The target was a bacterial polymerase beta nucleotidyltransferase domain-containing protein: MTKPIHEIQQAYPADVARNLARAVAILKAGGCQEVYLFGSTATGTRHVGSDLDFAVRGCPPHAFFQLLGQLLSELEHPVDLVDLDLSSPFVEALLSSEELVYLG

The starting binder was a nanobody of 117 residues: QLQLVESGGGLVQAGGSLRLSCTASGSIGPVGWFRQGPGKEREFVAVISSDSGDTYYVDSVKGRFTISRDNAKNTLYLQMNSLKSEDTAVYYCAAGDGGGGTKFKYWGKGTRVTVSS

The site combined a helical surface of the target, including F65, L68, G69 and L72, with a strand carrying D80 and L81 and a loop carrying D51. Binder residues F44, V47, S49, D54, Y56 and F104 lay against the helical surface, while T102 and K103 hydrogen-bonded to the strand. Numbering is sequential along each chain and follows no antibody scheme.

Each mutant was made from the running best, initially the starting nanobody. All structures and binding effects were computed rather than measured, and may be mistaken.

The first mutant, K103→R, replaced a lysine that formed a salt bridge with target D51 and met D80 through packing and a backbone hydrogen bond. Calculations indicated that the substitution was roughly neutral toward complex formation, and lysine was retained. Arginine formed its salt bridge with D80 instead, perhaps offsetting the interactions it gave up.

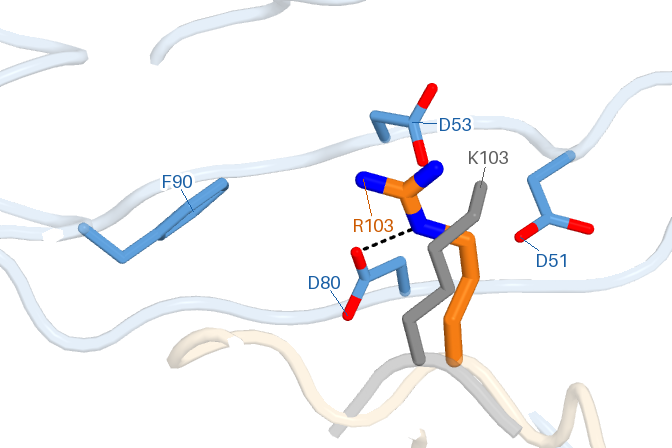
Binder K103→R beside target D51, D53, D80 and F90, with the old side chain gray, the new one orange and target residues blue. In every panel, a dashed line is a polar contact in that particular model; only those that persist from model to model count as bonds in the text.

S49→L with K103→D changed a serine resting on target F65 and the lysine paired with D51. Predicted target engagement was reduced relative to the running best. No reliable pose emerged. An aspartate near the acidic D51 and D80 could have been repelled, although its effect could not be separated from the leucine's.

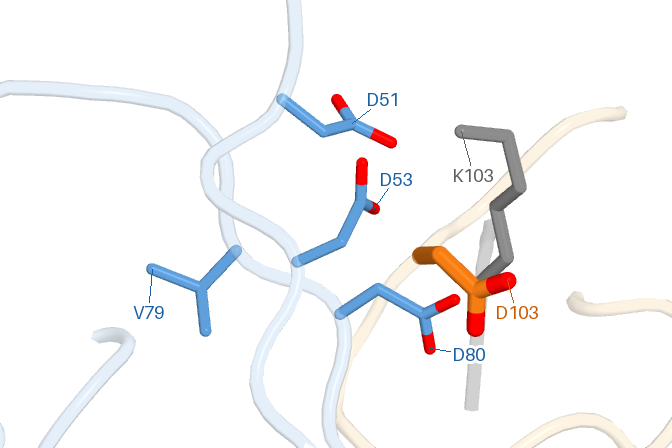
Binder K103→D, laid onto the earlier design's pose, with target D51, D53, V79 and D80.

S49→M with G100→I altered the same serine and a glycine that only grazed target V82 and F90. With both in place, the binder was predicted to underperform the running best. It could not be placed with confidence, and added bulk at either position might have been responsible.

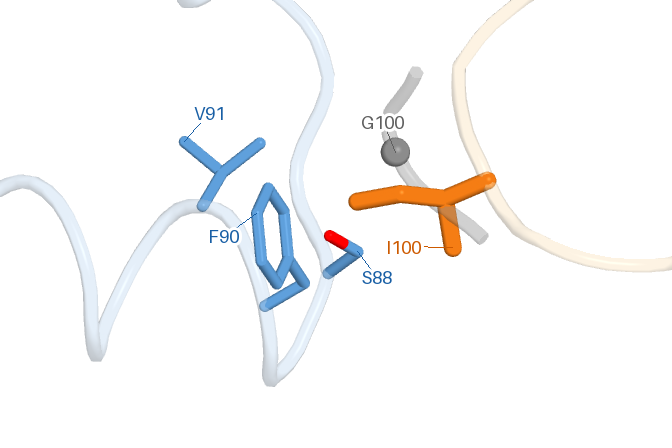
Binder G100→I near target S88, F90 and V91.

Y56→K replaced a tyrosine lying across target Q66, G69 and Q70. The model suggested that this left affinity lower than before, and gave no dependable pose. A helical glycine such as G69 exposes a shallow patch of backbone, which a flat ring probably covered better than a flexible, charged chain.

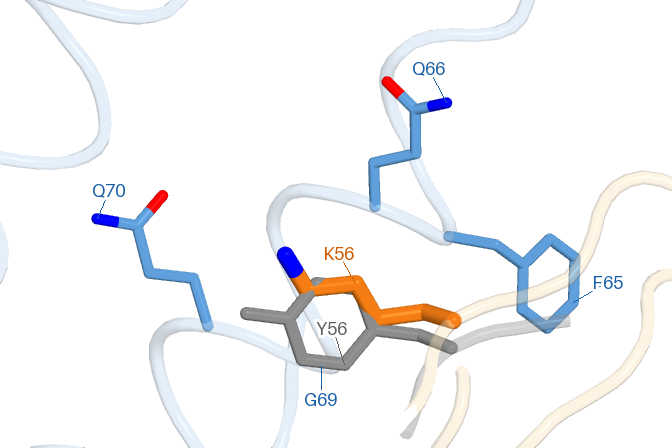
Binder Y56→K with target F65, Q66, G69 and Q70.

G101→W changed a glycine that brushed target D80, L81, V82 and F90. Next to the running best, this mutant was predicted to bind worse. Its placement was uncertain, but the indole may have crowded the strand, or the binder's loop may have needed glycine's backbone freedom.

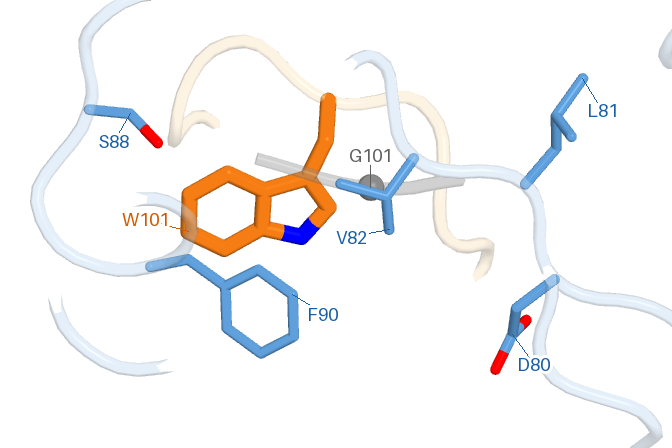
Binder G101→W among target D80, L81, V82, S88 and F90.

Y56→H with F104→N exchanged the tyrosine over target G69 and a phenylalanine that rested on L72. Bearing these substitutions, the binder was expected to bind less strongly. No clear pose was found. Either smaller, polar replacement could have covered the helical surface less well.

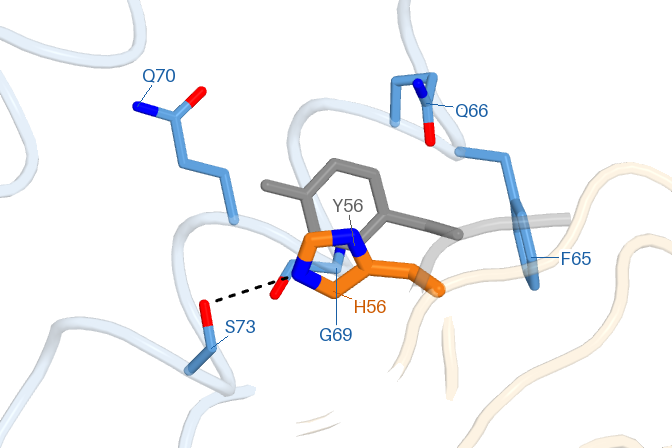
Binder Y56→H with target F65, Q66, G69, Q70 and S73.

S49→R with Y56→L changed the serine against target F65 and the tyrosine spanning Q66, G69 and Q70. Calculations indicated that the pair disfavored complex formation. The geometry remained unresolved, leaving a long, charged arginine beside F65 and the loss of the tyrosine ring both plausible causes.

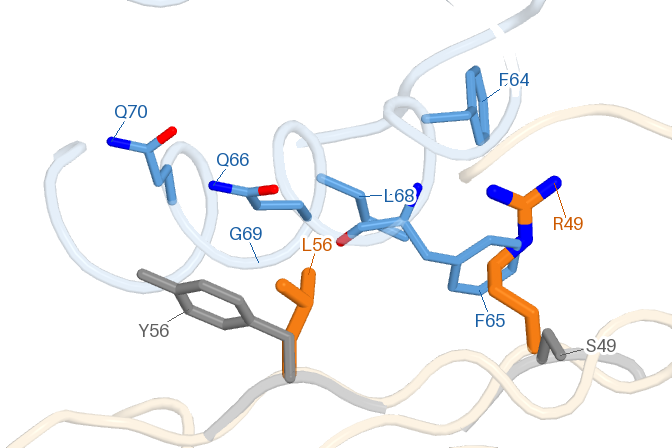
Binder Y56→L and S49→R, laid onto the earlier design's pose, with target F64, F65, Q66, L68, G69 and Q70.

T102→L replaced a threonine that touched target L68 and hydrogen-bonded to D80 and the backbone of L81. The computed effect was weaker engagement than in the running best, with no trustworthy pose. Leucine offers hydrophobic surface but no side-chain hydrogen bonds, which suggested that the threonine hydroxyl helped secure the loop to the strand.

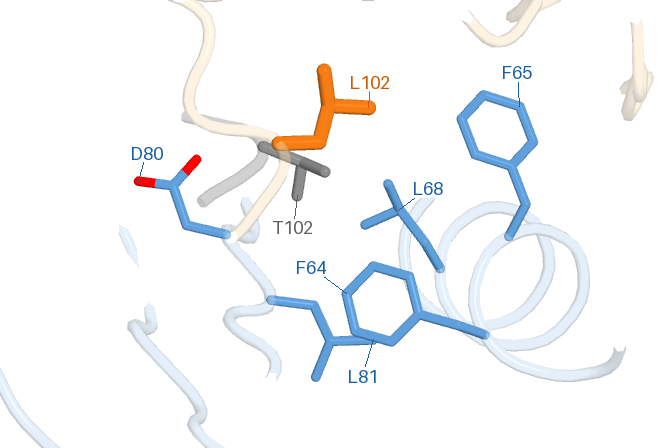
Binder T102→L with target F64, F65, L68, D80 and L81.

S49→V with T102→Y altered the serine on target F65 and the threonine between L68 and the strand. So modified, the binder fell short of the running best in the predictions and had no well-defined placement. Tyrosine's hydroxyl probably lay too far out to stand in for threonine's, though the valine may also have contributed.

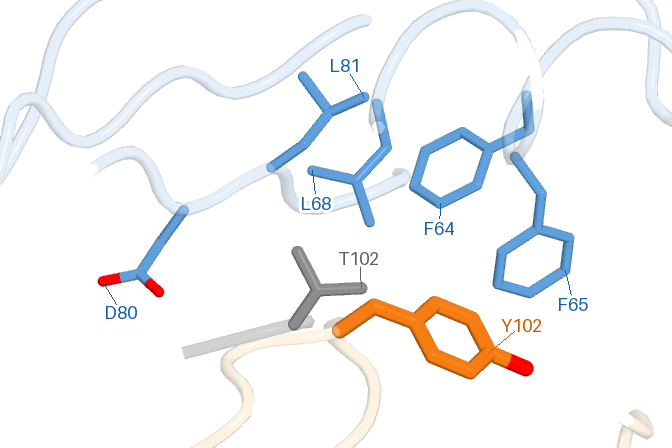
Binder T102→Y with target F64, F65, L68, D80 and L81.

T102→N put a small amide in place of the threonine bonded to target D80 and L81. The model left affinity about where it was, and threonine stayed. Asparagine kept a hydrogen bond to the L81 backbone and touched F64 instead of L68, while the bonds to D80 disappeared and binder F44 lost contact with target G69. A compact polar group able to reach L81 seemed sufficient here.

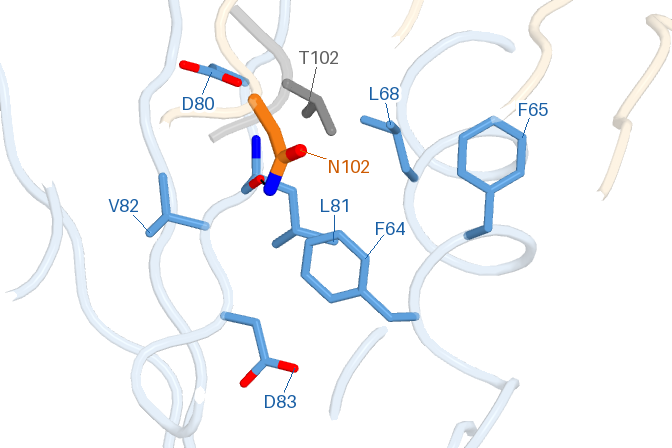
Binder T102→N with target F64, F65, L68 and D80 through D83.

S49→M, this time alone, lengthened the side chain touching target F65. Compared with the running best, the mutant was predicted to bind worse, and no convincing pose was obtained. Methionine often suits aromatic partners, so limited room seemed the likelier explanation, consistent with the double mutants that had enlarged this residue.

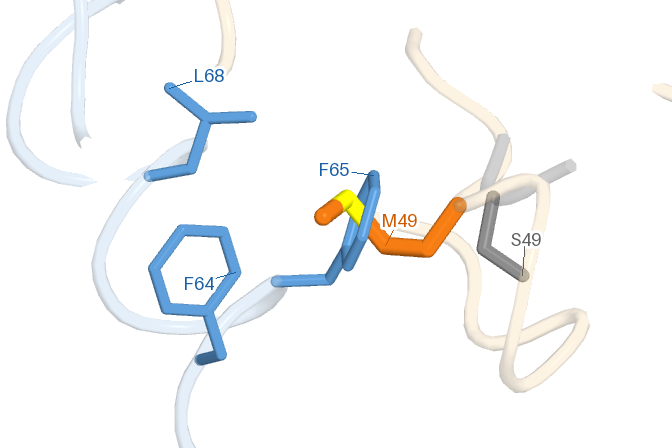
Binder S49→M, laid onto the earlier design's pose, with target F64, F65 and L68.

P30→I replaced a proline that had no persistent contact with the target. Carrying this substitution, the binder was predicted to bind far more strongly, and it became the running best. I30 packed against target F65, while binder F44 lost its contact with G69. The branched hydrocarbon probably enclosed the F65 ring more fully, and release from proline's backbone constraint may have helped.

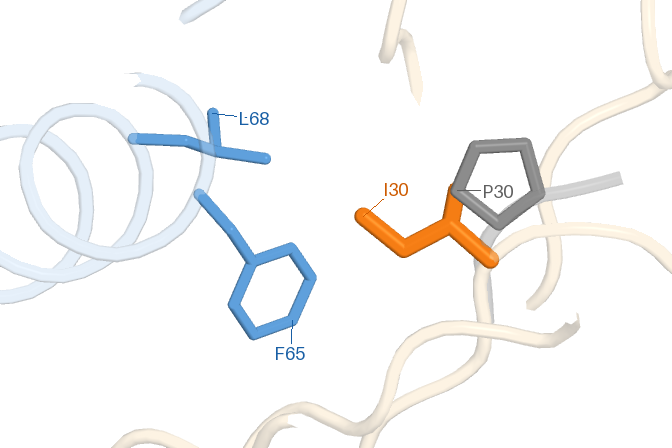
Binder P30→I with target F65 and L68.

D54→V, made with I30 in place, changed an aspartate that also lay against target F65. Calculations indicated that it disfavored complex formation. Valine still touched F65, so the contacts did not explain the result. A position partly open to water might have preferred a charged side chain.

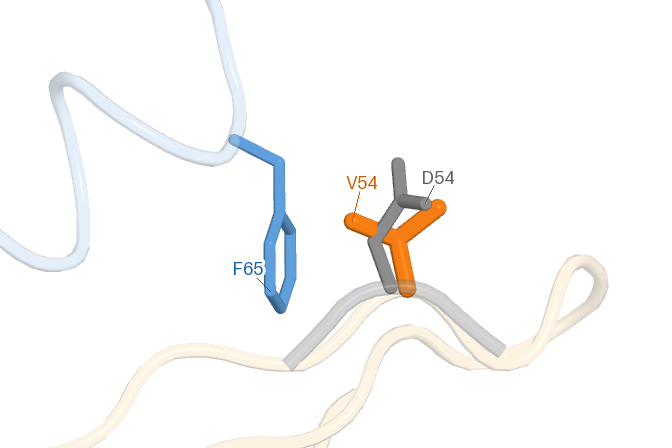
Binder D54→V beside target F65.

G100→W with G101→K replaced both glycines that skimmed target V82 and F90, the second also lying near D80 and L81. Modelled engagement was reduced relative to the running best. Yet W100 packed against target S88 and F90, and K101 touched F90 and formed a salt bridge with D80. Loop strain or the cost of stripping water from charges may have outweighed these additions.

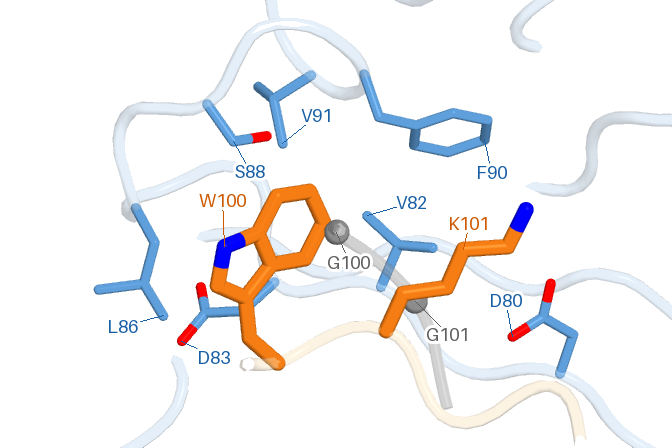
Binder G100→W and G101→K, with the old binder laid onto the new pose, near target D80, V82, S88 and F90.

V31→A with D54→E changed a valine lacking steady target contact and the aspartate beside target F65. With this pair, the binder outperformed the running best in the predictions, and both substitutions were carried forward. A31 made no lasting contact and E54 still met F65, so the contacts offered no clear explanation. Glutamate might have fitted the ring better while keeping the charge, or alanine might have repositioned neighboring I30, but neither was tested alone.

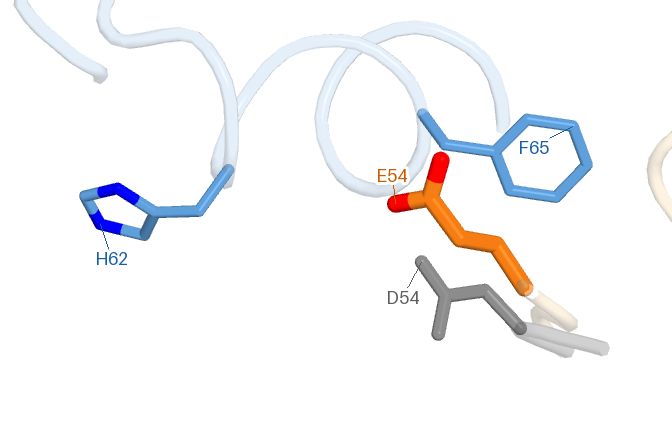
Binder D54→E with target H62 and F65.

K105→S shortened a lysine that made no sustained contact with the target. The model suggested that affinity was essentially unchanged, and the substitution was not kept. Serine made no such contact either, as expected of a position outside the interface.

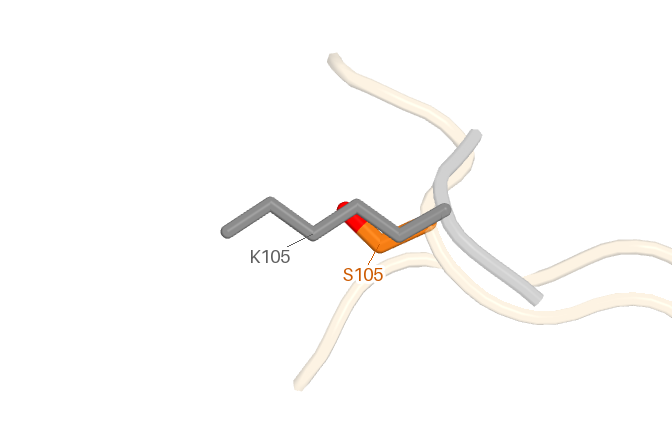
Binder K105→S, with no target residue close enough to be drawn.

The best design overall carried P30→I, V31→A and D54→E. It was predicted to bind far better than the starting nanobody, although its modelled interface was only moderately certain. Its sequence was: QLQLVESGGGLVQAGGSLRLSCTASGSIGIAGWFRQGPGKEREFVAVISSDSGETYYVDSVKGRFTISRDNAKNTLYLQMNSLKSEDTAVYYCAAGDGGGGTKFKYWGKGTRVTVSS

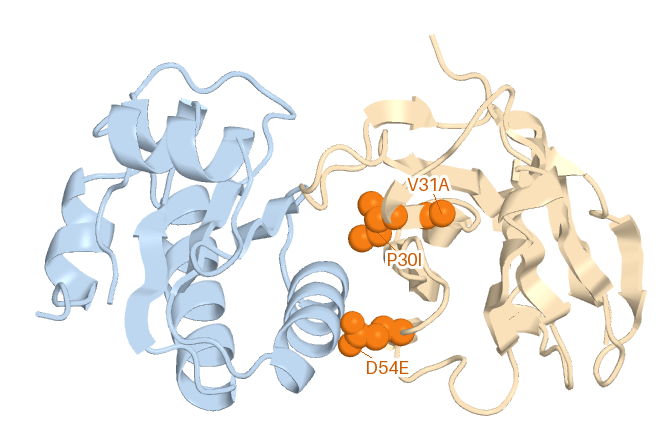
The whole final complex, with the target pale blue, the binder pale orange and the side chains that differ from the start as orange spheres.

For this target, the predictions favored a binder that surrounded the F65 ring with hydrophobic I30 and V47, a small serine at 49 and an acidic residue at 54, with isoleucine at 30 bringing the largest gain. Along the helical surface, the favored design laid Y56 over target G69 and added a backbone hydrogen bond from T55 to target Q66. Its aromatic F44 and F104 covered target L72, though neither was tested individually. At the strand, the predictions favored a compact hydrogen-bonding residue at 102, threonine or asparagine, and were equally content with lysine or arginine at 103 among the target's aspartates.

The predictions disfavored mutants that enlarged binder S49, replaced Y56, put valine at 54 or placed a bulky hydrophobic group at 101 or 102. Bulk at 100 and a negative charge at 103 also looked best avoided, although that evidence came only from double mutants.